# Side Chains at the Interface of a Minibinder and a BTB Domain Protein

Our target was zinc finger and BTB domain-containing protein 4-like, from Neognathae: MAPVVEVSDAGHCRSLLVELNEQRLRGQFCDVTIIAEDTKFRAHKNVLAASSPFFKQALAEEPTCPTPAQVLELPGVQAGVFSDVLNFIYNSRLAVPSQAAARELGAVGRRLGISCLQGLEVGTPKEMNGSWTPPRDGGSPLTRRPG

Our starting point was this 67-residue minibinder: MPYYSDEELERRLEAKLEEFPDQRIQVKRYVEGGKNAYFEEQFYRFLRSQGFSLDDFERLVRILERQ

Computed backbone of the complex, before any changes:
């Protein structure tokens, strides 16, 4: 009997999150709207709930209608802060440019129960030292001709 | 080789920001936050999601840096 072949992809979790963020940015499959300071943020309930015990509980109440667009207001949360939090949820990365931003993100992180954000402090910022460049065109090596 | 003016490119961006007003906040973060790599990457990802090319992105970066 031939041995069973195991297949794995170490990049699967990252690839899935990238695709979920692409869908969010296109407004695709979004089933919840979060409102902070009159700004509407469309998102996916299951992604928010998986990232945040607060959202898990707040979004777990099922409406009487199938698949309604649920709306949840976050009083006292600045739109810019929530925008940064939402990007963190969908990218696993966040820029914290100042002490004031760290305090605001920490406060929201404690409210939402997002572990990484709860402990934000001045003095141990995330390193954002390298420059980022856009990915080059994904030209296939199979189609290239060496000089 | 798409050929349209910087003004048309900016109008296309504005139309998308009207459709996605939450992303106007992230563009503002990029412009006002000193254009750090994280916010630039978020701007790029939004633009690509909306059908902008890499060249469009590079042009918009230059346009916004002049502002």
């Amino acid at each position: 009997m031939a041995p069973v072949v195991e297949v794995s992809d170490a990049g699967h979790c990252r690839s899935l999150l990238v695709e979920l963020n692409e869908q969010r940015l296109r407004g695709q499959f979004c089933d919840v709207t979060i409102i902070a300071e009159d700004t509407k943020f469309r998102a996916h309930k299951n992604v928010l709930a998986a990232s945040s015990p607060f959202f898990k509980q707040a979004l777990a109440e099922e409406p009487t209608c199938p698949t309604p667009a649920q709306v949840l207001e976050l009083p006292g949360v600045q739109a810019g802060v929530f925008s940064d939090v939402l990007n963190f949820i969908y990218n696993s990365r966040l820029a914290v440019p100042s002490q004031a931003a760290a305090r605001e993100l920490g406060a929201v992180g404690r409210r939402l129960g997002i572990s990484c954000l709860q402990g934000l402090e001045v003095g141990t910022p995330k390193e954002m030292n390298g420059s980022w460049t856009p990915p080059r065109d994904g030209g296939s090596p199979l189609t290239r001709r060496p000089g | 080789m798409p050929y349209y003016s910087d003004e048309e490119l900016e109008r296309r961006l504005e139309a998308k920001l009207e459709e996605f007003p939450d992303q106007r906040i992230q563009v503002k973060r990029y412009v006002e936050g000193g254009k750090n790599a994280y916010f630039e990457e978020q701007f790029y990802r939004f633009l690509r999601s909306q059908g902008f090319s890499l060249d469009d992105f590079e042009r918009l970066v230059r346009i916004l840096e002049r502002q």

The binder's second helix lay against target Phe41 and the helix running through Ala79, Asp84 and Asn87. Its third helix reached from target Arg93 and Trp132 to Leu25 and Arg26, while its fourth met the target loop around Pro134. Every structure here was predicted, and every change in binding was computed rather than measured.

## Around the target's Phe41, Arg93 and Trp132

We begin with Asp22→Ser + Ala37→Gln + Glu41→Ser, which was predicted to bind far more weakly than the starting design. Binder Asp22 had rested on target Phe41, binder Ala37 had grazed the target's Trp132 loop, and binder Glu41 had touched that tryptophan while forming a salt bridge with target Arg93. Serine cannot supply that charge pairing, but the mutant had no reliable pose, and the three effects could not be separated.

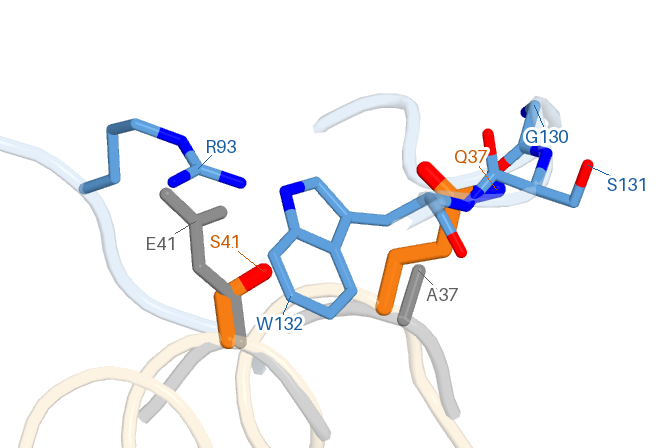
Ala37→Gln + Glu41→Ser laid onto the earlier pose near target Arg93 and Trp132, with old side chains gray, new ones orange and target residues blue. These views use one predicted model apiece and draw its polar contacts as dashes; some don't hold up in repeat predictions, and the text doesn't count them.

According to the prediction, Ile25→Leu + Leu54→Met + Phe57→Ile left the starting binder about as good at holding the target. In helix 2, leucine kept isoleucine's contacts with target Ala79 and Ser83 and added Phe41. Neither new helix 4 residue found a steady partner, and binder Glu41 and Tyr44 came off target Trp132. Gains and losses may have balanced, and the starting design stayed.

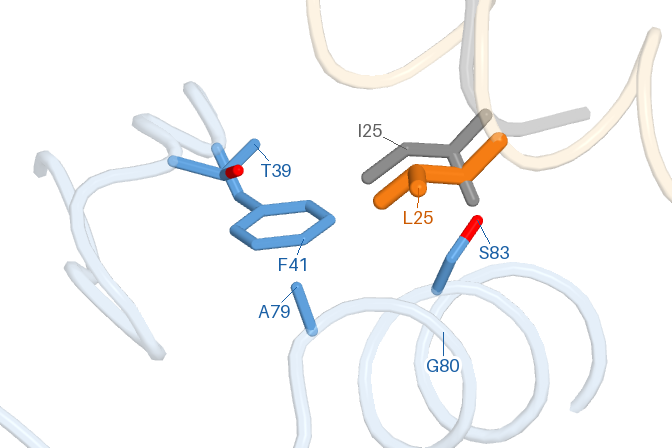
Ile25→Leu beside target Phe41, Ala79 and Ser83.

The binder bearing Tyr38→His + Tyr44→Asn + Phe46→Lys was modelled as engaging far less tightly than the start. These helix 3 rings had respectively contacted target Arg93 through Ala95, lain against target Trp132, Pro134 and Pro135, and brushed target Leu25. Their more polar replacements probably removed useful hydrophobic surface, although the mutant could not be placed with confidence.

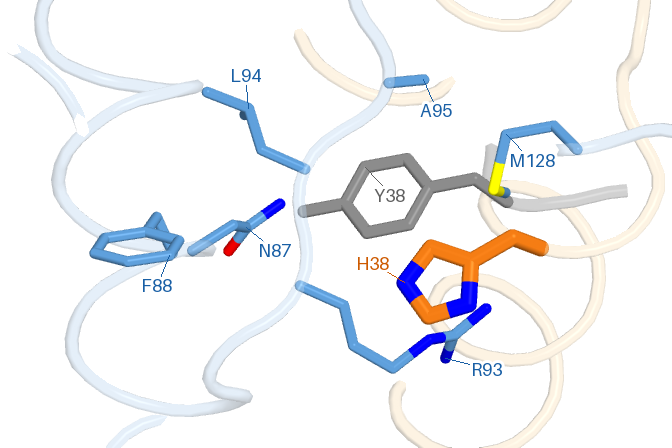
Tyr38→His laid onto the earlier pose near target Arg93, Leu94, Ala95 and Met128.

Next came Glu40→Leu, with predicted binding about equal to the start. Both side chains leaned from helix 3 onto target Trp132, suggesting that this contact did not need a charge. The mutation was not kept.

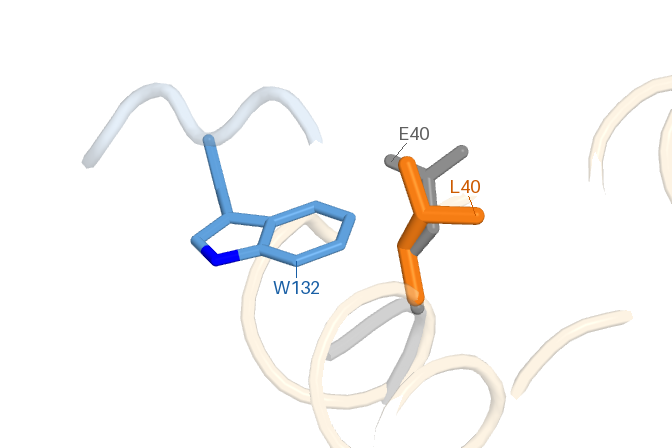
Glu40→Leu beside target Trp132.

By the calculation, Asp22→Arg made the starting binder far worse at holding the target. Aspartate had sat against target Phe41, whereas the arginine design gave no trustworthy pose. The longer side chain may not have fitted, or the reversed charge may have been unfavorable near the beginning of helix 2, where acidic residues often help.

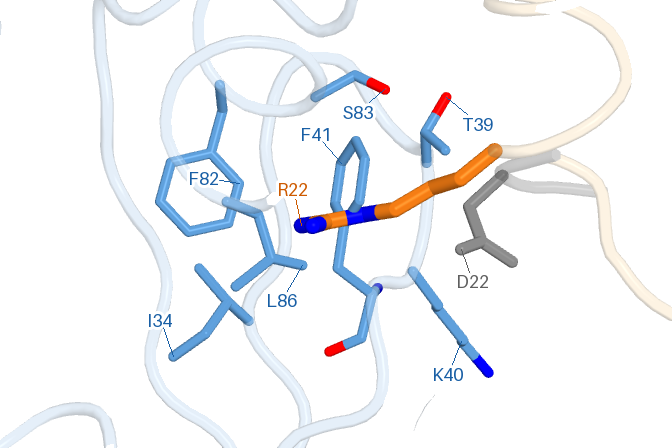
Asp22→Arg laid onto the earlier pose near target Thr39, Lys40 and Phe41.

With Glu41→Arg, the binder was expected to engage less tightly than the start. The salt bridge to target Arg93 gave way to two neighboring positive charges, and this position's contact with target Trp132 disappeared. Repulsion was a likely contributor, and a new contact between binder Ile25 and target Phe41 did not compensate.

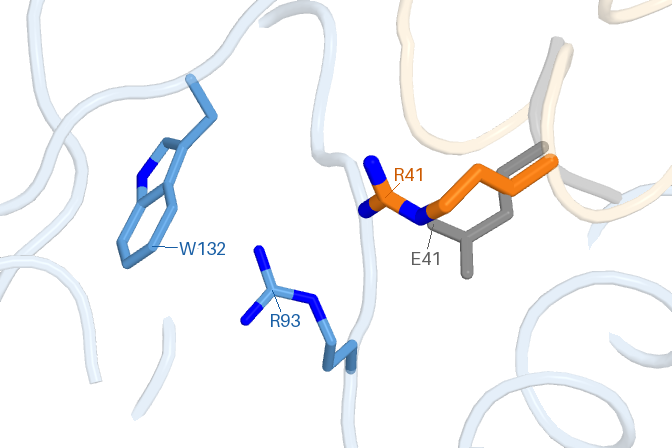
Glu41→Arg with target Arg93 and Trp132.

## The target's Leu25 helix and Trp132 loop

Ser49→Ala gave stronger predicted binding than the start and became the best design so far. Both residues touched target Leu25 and made a hydrogen bond to target Arg26 through their backbone, so the contacts did not explain the gain. Alanine may have stabilized helix 3 or better suited its nonpolar neighbor.

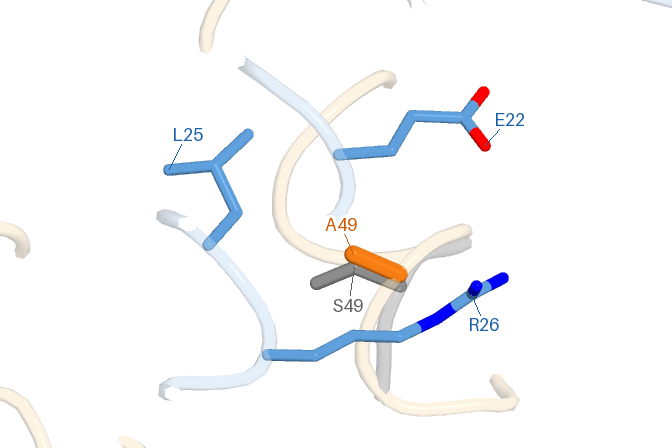
Ser49→Ala near target Glu22, Leu25 and Arg26.

On that Ala49 background, the prediction found Arg45→Gln no better or worse at holding the target. Arginine had only skimmed target Val18, Asn21, Leu25 and Asn91. Glutamine hydrogen-bonded to target Asn21, and binder Arg48 gained a salt bridge with target Glu22. Such polar contacts compete with water, perhaps explaining the lack of benefit, and the glutamine was dropped.

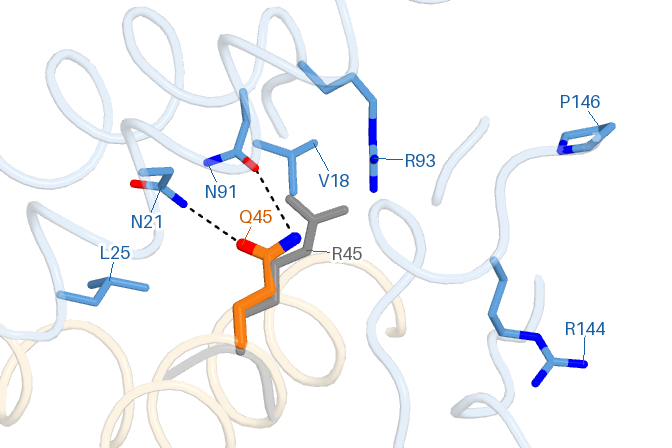
Arg45→Gln among target Val18, Asn21, Leu25 and Asn91.

The binder bearing Phe57→Leu engaged about as tightly as the best design so far in the model. The helix 4 ring had by now settled against target Trp132 and Pro134, while leucine made no lasting contact, and binder Gln26 lost its hydrogen bond to target Asp84. The contacts did not explain this tolerance. Phenylalanine stayed.

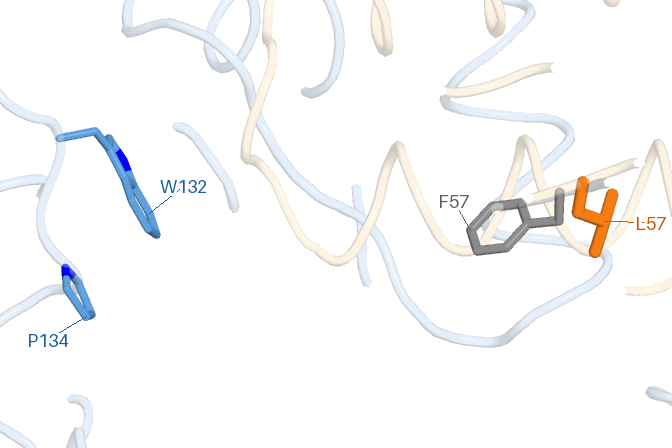
Phe57→Leu with target Trp132 and Pro134.

Lys35→Gly + Ala37→Pro + Arg45→Leu was computed to bind more strongly than the best design so far, and all three were carried forward. Binder position 35, in a loop, had no steady contact before or after. Proline only grazed target Trp132, where alanine had rested on it and Ser131. Leucine, like arginine, touched the target lightly, and binder Arg48 paired with target Glu22, though that bridge had also appeared with glutamine without benefit. Glycine and proline might have favored the turn into helix 3, but no mutation could be credited alone.

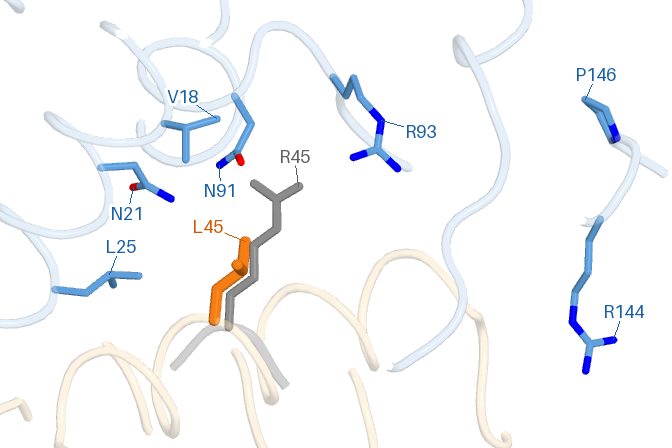
Arg45→Leu near target Asn21, Leu25 and Asn91.

## Around the target's Asp84

According to the prediction, Arg29→Lys left this new best design's hold about unchanged, and it was not adopted. From helix 2, lysine preserved the salt bridge to target Asp84 and lay against target Gly80 instead of hydrogen-bonding to its backbone. Binder Ile25 traded target Ser83 for Thr39, and binder Leu54 left target Arg136. Either positive side chain appeared adequate.

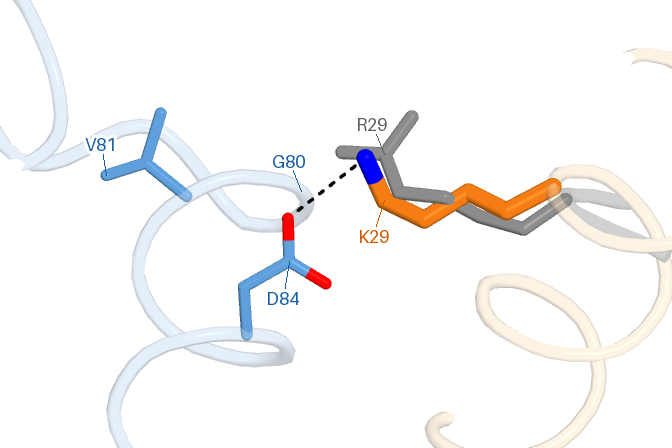
Arg29→Lys beside target Gly80, Val81 and Asp84.

The binder bearing Arg29→Lys + Phe39→Tyr + Glu58→Arg was predicted to engage more tightly than the best design so far, and replaced it. Lysine behaved as before. Tyrosine kept the ring's contact with target Ala95 and added a hydrogen bond to target Asp84, as its hydroxyl allows. In helix 4, arginine brushed target Pro135 and Arg136, where glutamate had lacked a partner. Since lysine alone had been neutral, the gain probably involved one or both of the other mutations.

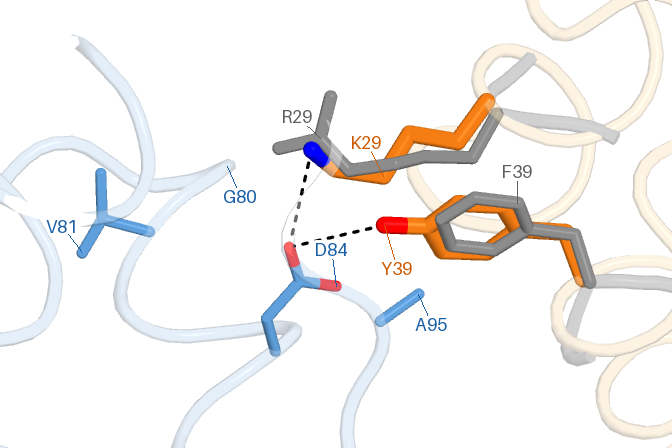
Arg29→Lys + Phe39→Tyr with target Gly80, Asp84 and Ala95.

## Along the target loop from Trp132 to Asp137

Leu54→Asp had about the same predicted affinity as that updated design and was not retained. Leucine, in helix 4, had lain against target Arg136 and Asp137. Aspartate instead touched target Pro135, as did binder Phe57, and formed no salt bridge with the nearby arginine.

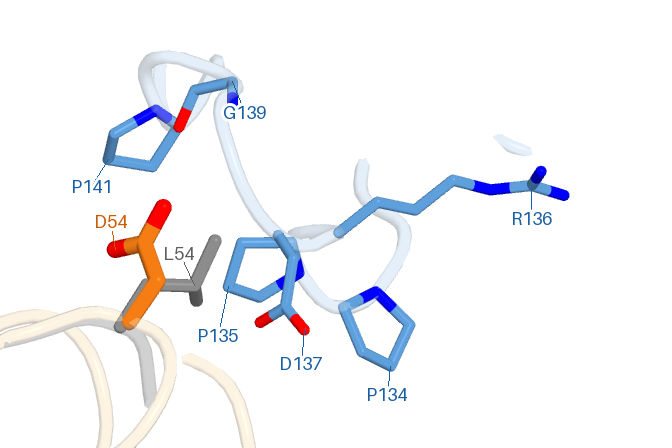
Leu54→Asp beside target Pro135, Arg136 and Asp137.

In the model, Glu40→Leu + Ser53→Thr + Leu54→Asp held the target no better or worse than the best design so far, which stayed. Binder position 40 remained on target Trp132, loop position 53 still had no partner, and aspartate again met target Pro135. Binder Phe57 shifted from target Pro134 to Pro135, and binder Arg58 gained contact with that proline and a hydrogen bond to the target's Arg136 backbone. The loop seemed to accept several comparable arrangements.

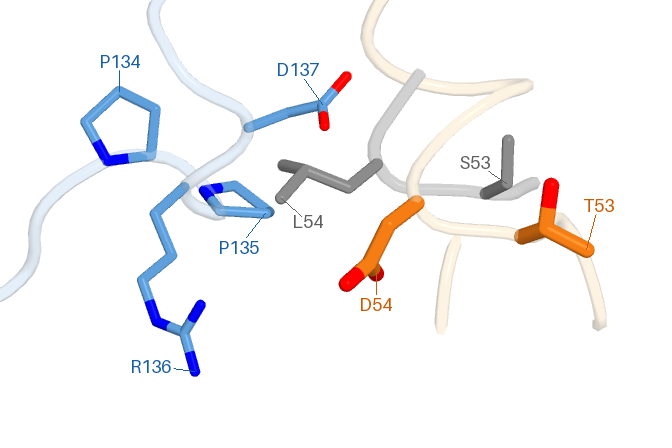
Ser53→Thr + Leu54→Asp with target Pro134 through Asp137.

With Glu18→Asp + Glu40→Leu + Leu54→Asp, the binder was expected to engage about as tightly as the best design so far, and nothing was carried forward. Neither acid at position 18, in helix 1, had a steady contact. Binder Leu40 reached target Trp132 and Pro134, binder Asp54 and Phe57 moved to target Pro135, and binder Gln23 touched target Leu25. Added contacts again brought no clear advantage.

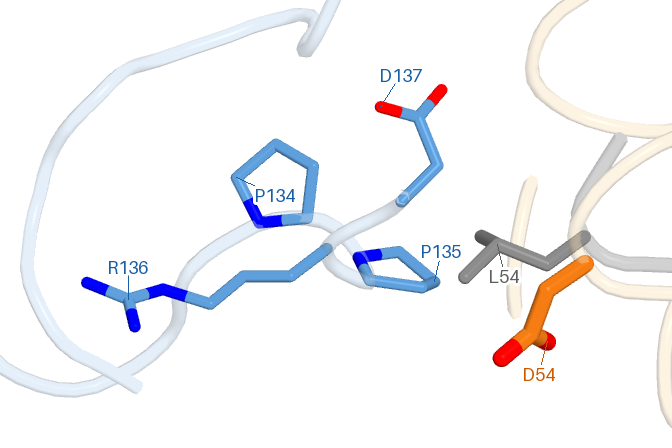
Leu54→Asp near target Pro134, Pro135, Arg136 and Asp137.

Glu40→Val + Leu45→Tyr + Phe57→Ala was predicted to bind far more weakly than the best design so far. Valine lost the contact with target Trp132, alanine lost target Trp132 and Pro134, and tyrosine only skimmed the surface, as leucine had. Binder Tyr44 also left target Trp132 and Pro135, and binder Gln26 lost its hydrogen bond to target Asp84. Positions 40 and 57 had each tolerated leucine, so losing several contacts around the tryptophan together was a plausible, unproven cause.

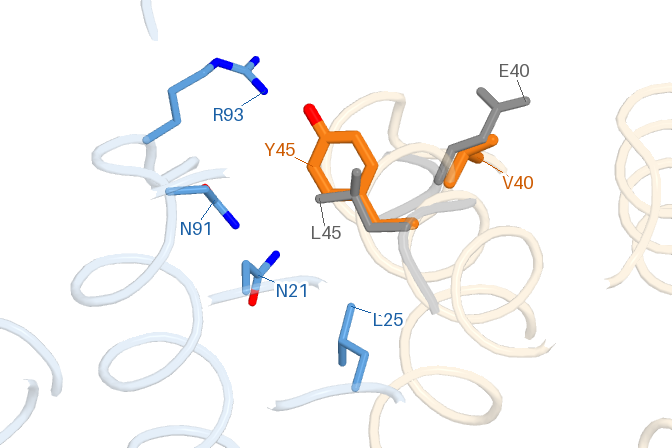
Glu40→Val + Leu45→Tyr, with the old binder laid onto the new pose, alongside target Asn21, Leu25, Asn91 and Arg93.

According to the prediction, Leu54→Ile held the target about as well as the best design so far, and it was not kept. Like aspartate, isoleucine exchanged target Arg136 and Asp137 for Pro135, suggesting little chemical preference at this position.

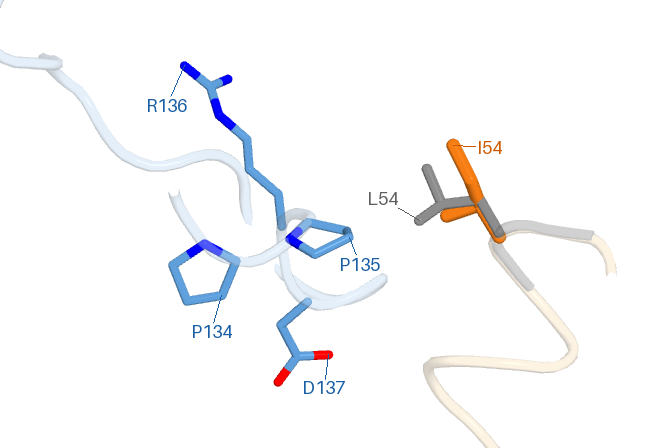
Leu54→Ile beside target Pro134 through Asp137.

## The whole interface

The best design overall carried Arg29→Lys + Lys35→Gly + Ala37→Pro + Phe39→Tyr + Arg45→Leu + Ser49→Ala + Glu58→Arg. Its interface was confidently modelled, and its predicted binding was far better than the start's.

Its sequence was: MPYYSDEELERRLEAKLEEFPDQRIQVKKYVEGGGNPYYEEQFYLFLRAQGFSLDDFRRLVRILERQ

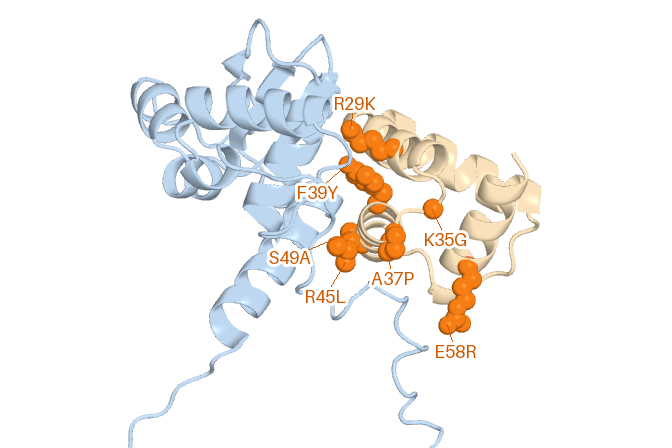
The final complex, with the target pale blue, the binder pale orange and side chains that differ from the start as orange spheres.

So what did this target want? In binder helix 2, the predictions favored Asp22 against target Phe41, with Gln26 and either lysine or arginine at 29 facing target Asp84. In helix 3, they favored an acid at 41 opposite target Arg93 and alanine at 49 against target Leu25. The best model also placed binder Tyr38 along target Arg93 to Ala95, and binder Tyr44 and Phe57 around target Trp132. Binder Gly35, Pro37 and Leu45 were supported only as a group, as were Tyr39 and Arg58 alongside Lys29, while position 54 was permissive.

The predictions argued against arginine at binder position 22 or 41, against replacing the rings at 38, 44 and 46 together with polar residues, and against combinations that stripped several contacts from target Trp132 without supplying others.